# Antibody Fv variants against a YbjN domain-containing protein

The starting design was an antibody Fv modelled against a YbjN domain-containing protein from Myxococcota, where it lay across several strands, their adjoining loops and part of a helix.

Target: MPRTAEDVETYLLQLDRRFENDAGTYLVSGGPDAPPIAIRIDPPIVAVRVSIGPVPGDDAHQTKLFRRLLEYNATDLMHASYGIEAGTVVLSAALELENLDMNELEAILSDIDLALARHVPVLHDLALS

Starting design: VH: EVQLVESGGGLVQPGGSLRLSCAASGFTPWFIRENWVRQAPGKGLEWVSWILEPYELIYYADSVKGRFTISRDNAKNSLSLQMNSLRDEDTAVYYCARSPWFTIPSGSWVWGQGTTVTVSS VL: DIQMTQSPSSVSASVGDRVTITCRASQGISKNVAWYQQKPGKAPKFLIYAADFLQSGVPSRFSGSGSGTDFTLTISSLQPEDFATYYCLQYYKKPRTFGGGTKVEIK

Modelled complex:
């Protein structure tokens, strides 16, 4: 059976996640003081994206930051990865909409929740120190 | 603590323009939702516009689409609302507000004191 | 648009009374309801998010309940400072829409 945005919304409700729908983008709470998790249904995929912060302007901070992001990608993340989009550090994942089940969405959201709690303070300090 | 101060309200004739500003003192989080909310005399609140800039998401109420423009100046740490083609029904107190509401539970709503816009001939 | 029908429009009560305010949504909105208090000439004060989640610094006499379409704000023992107008707000879909308000007057 094909999955739709309504199925994804149903999964978010069943997972007891707090969210709002902004023109087809679901903004899901990542907890206290965490950035929102944006989920966009763009068939045939579900794109999950978190905007972490700006890339620093100087080489020294960039070097430390980028190395840490690569290390996190290799060691701490199961389903998502850090990247750079238009001067912004993002954390992202993609799911296939077809046959998507609640366990797959839950796994992605859990990975991101943990990453936001554990990584963001460290990344923020590296970008500024 | 964060304080929000609105300015730019006043008396204007129908069809006129005003630019509201909201200056923030203190910290500005990366992912803060910034809002313009208005309250007409004797009425409830109406969400006029909001912006979540890092996600490129902007909202306008249908009543103001095409006439109002929300923008943010990161260098000045200020939020603006450009209001064109003003009508009598735009008469209200306009509040700016910050809403990190995706971090529930949150006590972090911050409101300004409001600025009054009066549209009359 | 999702309509929020709030009742009653006003209530007169004595200090110590229990006050109940309801909102009904025109469609299912999960728990995406907030409640706020506003006094004349003052900025709004948000009390409850997610139907039943009390915001930090709000007295425990305030509580919320509901899911789907029917939601309730309860003040368990009315205090003199609770004289205000109370509104519900849905944030499930755009546009965010408000109930018509309930004016609570202290006798």
């Amino acid at each position: 059976m094909p999955r739709t945005a309504e199925d994804v919304e149903t999964y978010l409700l069943q997972l007891d996640r707090r969210f709002e729908n902004d023109a087809g983008t679901y903004l899901v709470s990542g907890g206290p003081d965490a950035p929102p998790i944006a989920i966009r249904i763009d068939p045939p995929i579900v794109a999950v994206r978190v905007s972490i912060g700006p890339v620093p302007g100087d080489d020294a901070h960039q070097t430390k930051l980028f190395r840490r992001l690569l290390e996190y990608n290799a060691t701490d993340l199961m389903h998502a990865s850090y990247g750079i989009e238009a001067g912004t550090v993002v954390l992202s994942a993609a799911l296939e909409l077809e046959n998507l089940d609640m366990n797959e969405l839950e796994a992605i959201l859990s990975d991101i929740d943990l990453a936001l709690a554990r990584h963001v303070p460290v990344l923020h300090d590296l970008a500024l120190s | 603590e964060v304080q929000l101060v609105e300015s730019g309200g006043g008396l204007v004739q129908p069809g006129g323009s005003l630019r509201l500003s909201c200056a923030a003192s203190g910290f500005t989080p990366w992912f803060i939702r910034e809002n313009w909310v208005r309250q007409a005399p004797g009425k409830g609140l109406e969400w006029v516009s909001w912006i979540l800039e890092p996600y490129e998401l902007i909202y306008y109420a249908d009543s103001v689409k095409g006439r109002f423009t929300i923008s943010r100046d990161n260098a000045k740490n200020s939020l603006s609302l450009q209001m064109n083609s003003l009508r009598d029904e735009d008469t209200a107190v306009y509040y700016c507000a910050r809403s990190p509401w995706f971090t529930i539970p949150s006590g972090s709503w911050v409101w300004g004191q409001g600025t009054t816009v009066t549209v009359s001939s | 648009d999702i309509q929020m029908t709030q009742s009653p429009s006003s209530v007169s009560a004595s200090v110590g009374d229990r006050v109940t305010i309801t909102c009904r949504a025109s469609q299912g909105i999960s728990k995406n309801v907030a409640w706020y208090q506003q006094k004349p000439g003052k900025a709004p004060k948000f009390l409850i998010y997610a139907a039943d989640f009390l915001q930090s610094g709000v007295p425990s006499r305030f509580s919320g309940s509901g899911s789907g379409t029917d939601f309730t704000l309860t003040i368990s023992s009315l205090q003199p400072e609770d004289f205000a107008t109370y509104y519900c707000l849905q944030y499930y879909k755009k546009p965010r829409t408000f109930g018509g308000g309930t004016k609570v007057e202290i006798k």

All structures, and all effects of a change on binding, were computed rather than measured. HC and LC mark the binder's heavy and light chains, and residues with neither label belong to the target. Numbering is sequential along each chain.

HC W30 and HC Y55 hydrogen-bonded to S51, with the tyrosine also reaching the backbone of P36, while HC F31 rested on the loop from D33 to P36. The acidic E20 and D22 were met by HC R33, LC K94 and LC R96. LC N32 hydrogen-bonded to the backbone of F19, and LC Y92 lay against F19 while bonding to E9 and the backbone of N21.

## 1. HC F31Y/L52I

HC F31Y/L52I was predicted to impair binding relative to the starting design. HC F31 had covered the D33 to P36 loop, and HC L52 had grazed L27 and P36. The variant could not be placed reliably, so it is unclear whether the added hydroxyl or the altered branching was at fault. Neither substitution was kept.

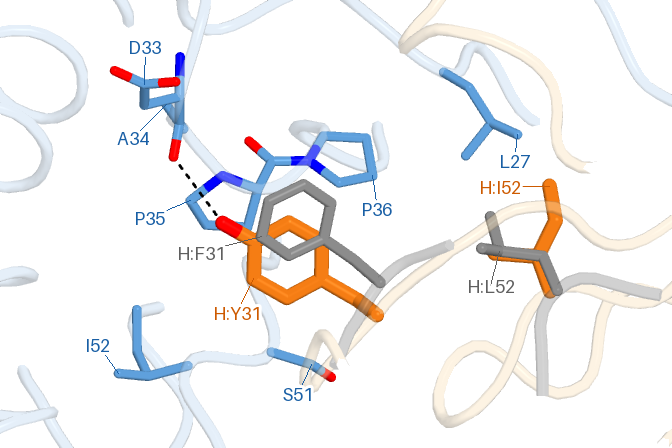
HC F31Y/L52I near L27, D33 to P36, S51 and I52, with old side chains gray, new ones orange and target residues blue. These views use one predicted model apiece and draw its polar contacts as dashes; the text counts only contacts that most of the models share.

## 2. HC P54G and LC R96K

HC P54G with LC R96K came out behind the starting design in the prediction and was dropped. HC P54 had only brushed R49 and S51, whereas LC R96 had formed a salt bridge with E20. No dependable pose emerged. Glycine may have loosened CDR-H2, or lysine may have failed to match arginine's reach and geometry.

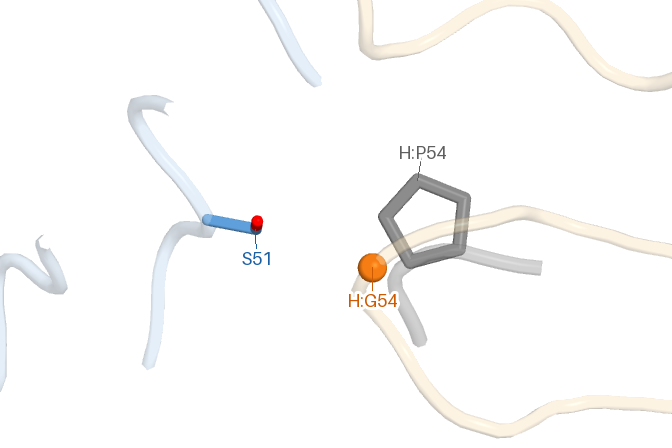
HC P54G beside target S51.

## 3. HC F31N/T103Y

HC F31N/T103Y was predicted to improve binding and became the best design so far. HC N31 exchanged the phenylalanine's loop packing for a hydrogen bond to the backbone of S51, a natural partner for a small amide. HC T103 had skimmed S29 and the loop beyond it, whereas HC Y103 lay against R18, whose long side chain suits an aromatic ring.

Elsewhere, HC S106 gained a hydrogen bond to D33, while HC I104 stopped packing against R18 and LC K94 against D22. Either substitution, or both, could account for the gain.

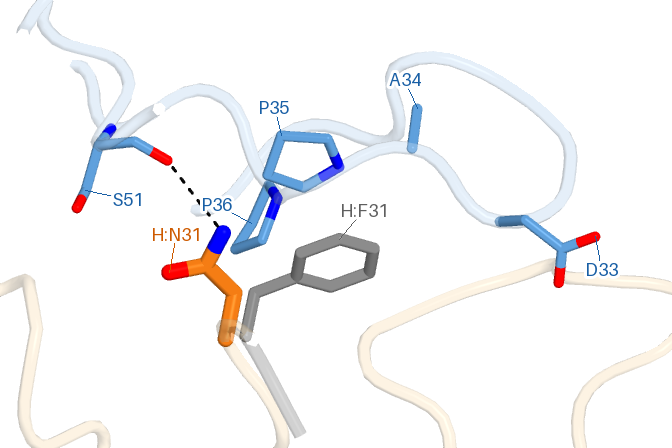
HC F31N with target D33 to P36 and S51.

## 4. HC Y55F and LC Y92T

Combining HC Y55F with LC Y92T left the variant far behind the best design so far in the prediction, and it was discarded. There was no trustworthy pose to inspect. However, phenylalanine lacks the hydroxyl with which HC Y55 had bonded to the backbones of P36 and S51, and threonine is probably too short to span E9 and F19 as LC Y92 had.

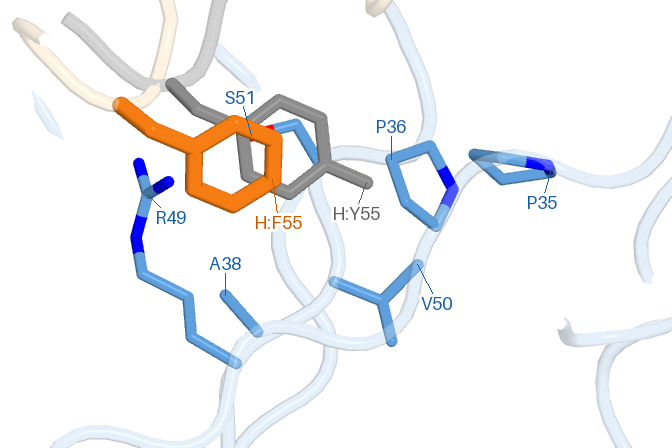
HC Y55F among target P35, P36, A38 and R49 to S51.

## 5. HC Y103K and LC F53T

HC Y103K with LC F53T was predicted to impair binding and was not kept. HC Y103 had rested against R18, but the lysine found no lasting partner. LC position 53 made no stable contact before or after. The likelier cause was therefore the lost ring, perhaps compounded by placing a positive charge near arginine.

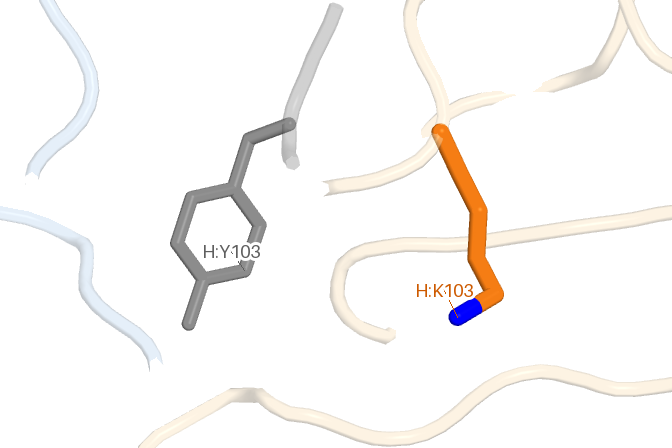
HC Y103K, with the old binder laid onto the new pose and no target residue close enough to draw.

## 6. HC S106I and LC N32A

A large impairment of binding was predicted for HC S106I with LC N32A, and both were set aside. HC S106 had hydrogen-bonded to D33, and LC N32 to the backbone of F19. Neither nonpolar side chain can make such a bond, a plausible explanation that could not be checked without a reliable pose.

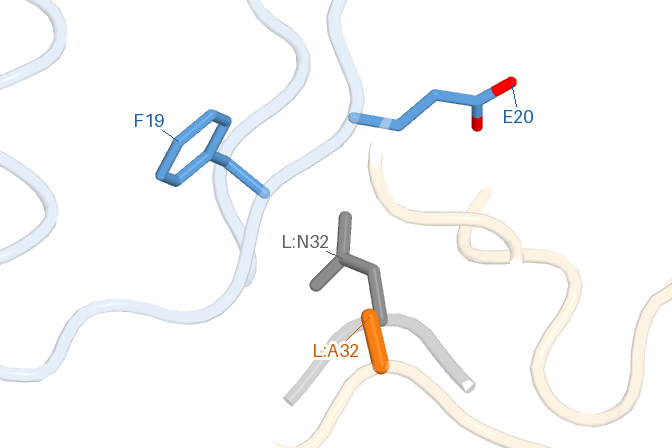
LC N32A beside target F19 and E20.

## 7. LC S30Y/Y92L

LC S30Y/Y92L came out about level in the prediction, so the best design so far stood. LC L92 retained the packing against F19 and the backbone pairing with N21 but lost the contacts with E9. Meanwhile LC Y30, replacing a serine that scarcely reached L13, hydrogen-bonded to E9 and lay across E9, L13 and F19. One tyrosine appeared to take over part of the other's role.

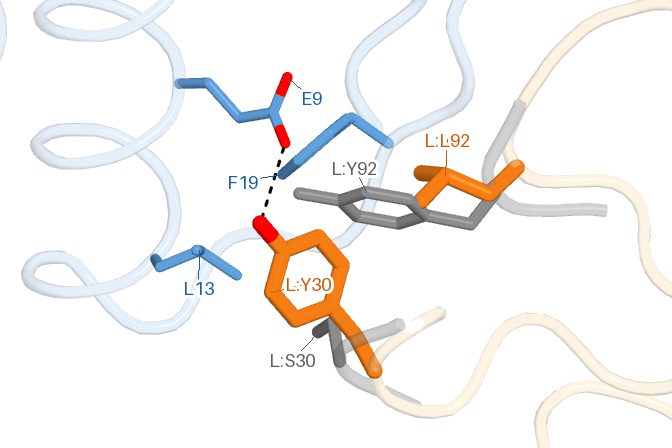
LC S30Y/Y92L with target E9, L13 and F19.

## 8. HC P54A and LC N32S

The prediction put HC P54A with LC N32S behind, and the variant was dropped. HC A54 gained a backbone hydrogen bond to S51, which the proline had only grazed. The shorter LC S32 lost the bond to F19, however, and the backbone pairing of LC Y92 with N21 also disappeared. These light-chain losses may have outweighed the new bond.

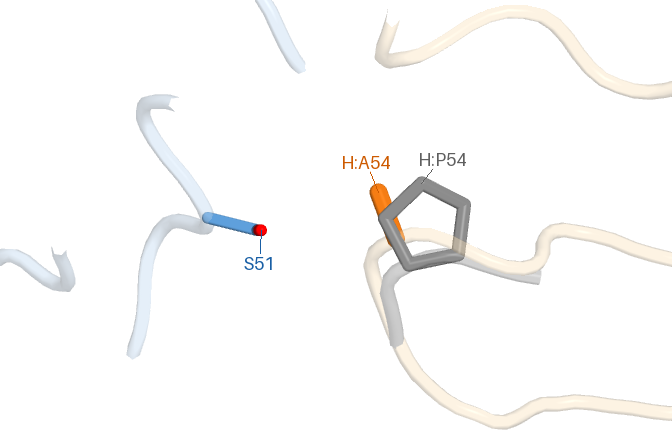
HC P54A next to target S51.

## 9. HC W101K and LC N32K

HC W101K with LC N32K was predicted to impair binding greatly and went no further. HC W101 had packed against P35 and P36, and LC N32 had bonded to the backbone of F19. The variant's placement was uncertain, but a flexible, charged lysine is probably a poor substitute for either a broad ring on prolines or a short amide.

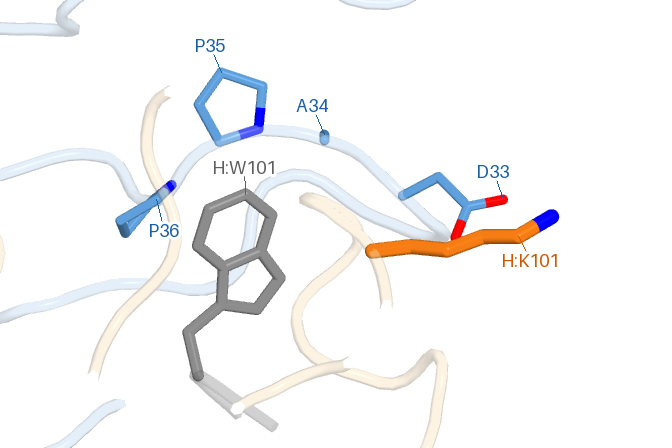
HC W101K near target D33 to P36, with the variant laid onto the earlier design's pose.

## 10. HC F102D and LC Y92L

HC F102D with LC Y92L came out ahead in the prediction, and both joined the best design so far. HC F102 had lain against F19, E20 and S29, whereas the aspartate hydrogen-bonded to S29, perhaps a better match for this partly polar patch. LC L92 again preserved the contacts with F19 and N21 while releasing E9, which now formed a salt bridge with LC K93. The contributions of the two substitutions were not separated.

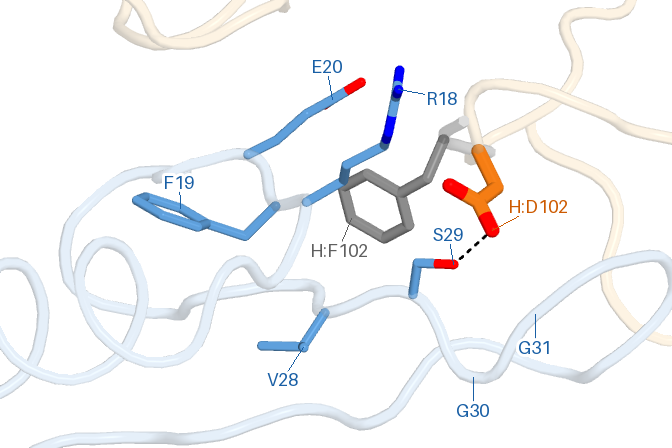
HC F102D with target R18 to E20 and V28 to G31.

## 11. HC W101I/S106K

HC W101I/S106K left predicted binding essentially unchanged and was not adopted. The tryptophan had spread over L27 to S29, P35 and P36, while isoleucine reached only L27 and P36. HC K106 lay against D33 in place of the serine's hydrogen bond. A smaller hydrophobic group may suffice at HC position 101, or lysine near the acidic D33 may have offset a loss.

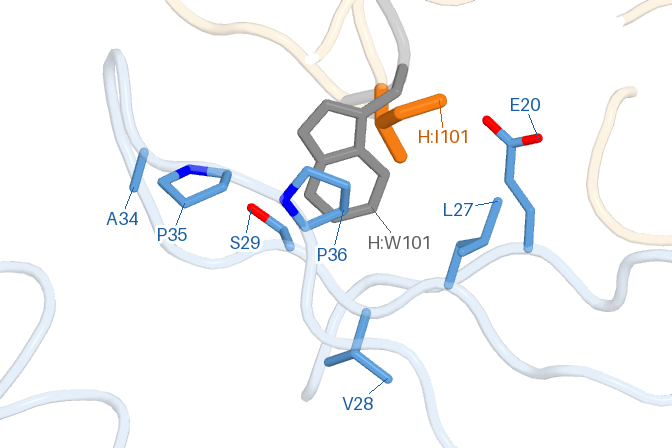
HC W101I among target E20, L27 to S29 and A34 to P36.

## 12. HC Y55N/I104Y

With HC Y55N/I104Y, the design fell far behind in the prediction, and neither substitution was retained. HC N55 still touched P36 but lost the tyrosine's backbone hydrogen bonds and its packing against A38, V50 and S51. The contacts of HC L52 with L27 and HC S106 with D33 also went. HC Y104 packed against R18, G31 and P32, where isoleucine had merely brushed P32 and D33, but this apparently did not compensate.

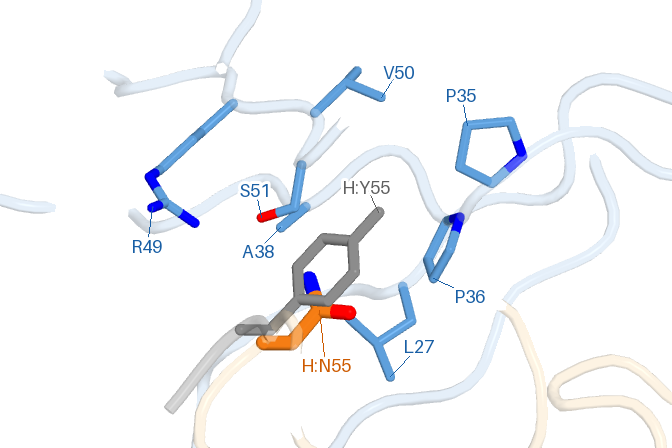
HC Y55N with target L27, P35, P36, A38 and R49 to S51.

## 13. LC S30Y/K94T

LC S30Y/K94T was predicted to improve binding greatly and became the best design so far. LC Y30 again extended well beyond the serine, bonding to E9 and covering E9, L13 and F19. LC T94 replaced the lysine's salt bridge to D22 with hydrogen bonds from both side chain and backbone. HC Y59 also engaged D22, possibly because threonine left more room, and LC K93 traded its bridge with E9 for packing against N21.

Variant 7 had paired LC Y30 with LC L92 without a net gain, so the benefit here may have depended on LC T94 or HC D102.

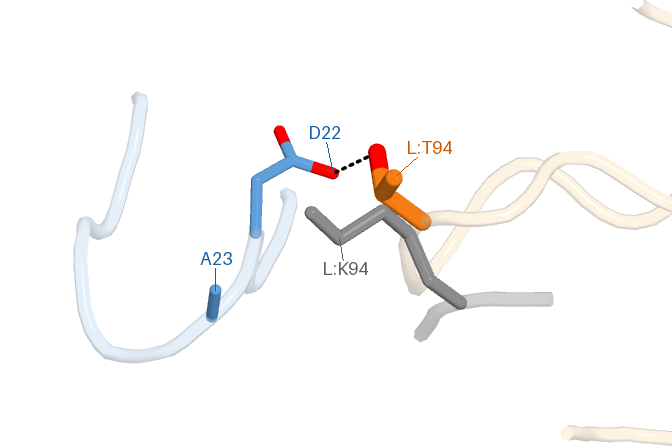
LC K94T beside target D22 and A23.

## 14. HC Y55F and LC Y30M

HC Y55F with LC Y30M came out behind in the prediction and was rejected. HC F55 kept the tyrosine's packing but lost its bonds to the backbones of P36 and S51. Similarly, LC M30 still covered L13 and F19 but no longer engaged E9. HC W30 also lost its bond to S51 while gaining contact with I52 and T88. Since packing largely survived, the missing hydrogen bonds were the likely cost.

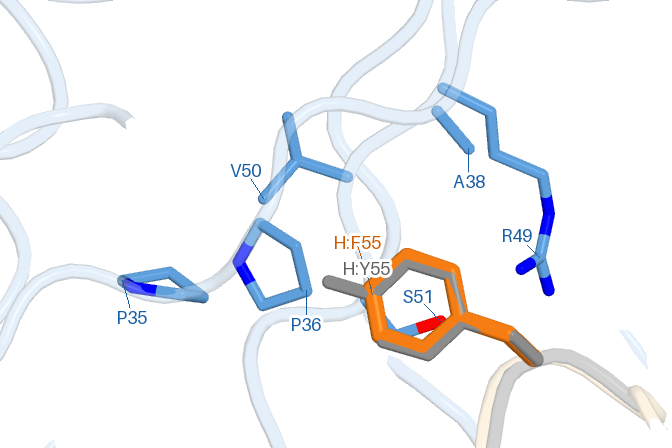
HC Y55F against target P35, P36, A38 and R49 to S51.

## The final design

Variant 13 was the best overall, carrying HC F31N/F102D/T103Y and LC S30Y/Y92L/K94T. It came out far ahead of the starting design in the prediction, with a confidently modelled interface.

Final design: VH: EVQLVESGGGLVQPGGSLRLSCAASGFTPWNIRENWVRQAPGKGLEWVSWILEPYELIYYADSVKGRFTISRDNAKNSLSLQMNSLRDEDTAVYYCARSPWDYIPSGSWVWGQGTTVTVSS VL: DIQMTQSPSSVSASVGDRVTITCRASQGIYKNVAWYQQKPGKAPKFLIYAADFLQSGVPSRFSGSGSGTDFTLTISSLQPEDFATYYCLQYLKTPRTFGGGTKVEIK

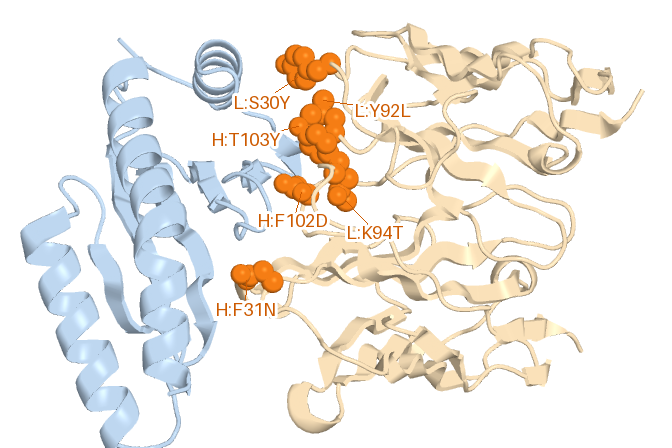
The final complex, with the target pale blue, the binder pale orange and side chains that differ from the start as orange spheres.

## What the target wants from a binder

The predictions favored side chains that combined packing with hydrogen bonds, often to the target's backbone. Substitutions came in pairs, so preferences at single positions remain inferences.

On the heavy chain, the clearest preference was for HC Y55, with both ring and hydroxyl engaging P36 and S51, supported by HC W30 and HC N31 at S51. The favored designs also had an aromatic ring at HC 103 against R18, a hydrophobic group at HC 101 against P36, and a small polar aspartate at HC 102.

On the light chain, the predictions favored LC N32 at the backbone of F19, LC Y30 across E9, L13 and F19, and a sizeable hydrophobic group at LC 92, where leucine served when another residue engaged E9. The acidic E20 and D22 suited the arginines at HC 33 and LC 96, together with neutral hydrogen bonds from LC T94 and HC Y59.

The changes to avoid, by these predictions, were replacing HC Y55 or LC N32, even with close relatives, and putting lysine at HC 103 or LC 96. Variants that replaced HC P54 also came out behind, although their other substitutions could explain this.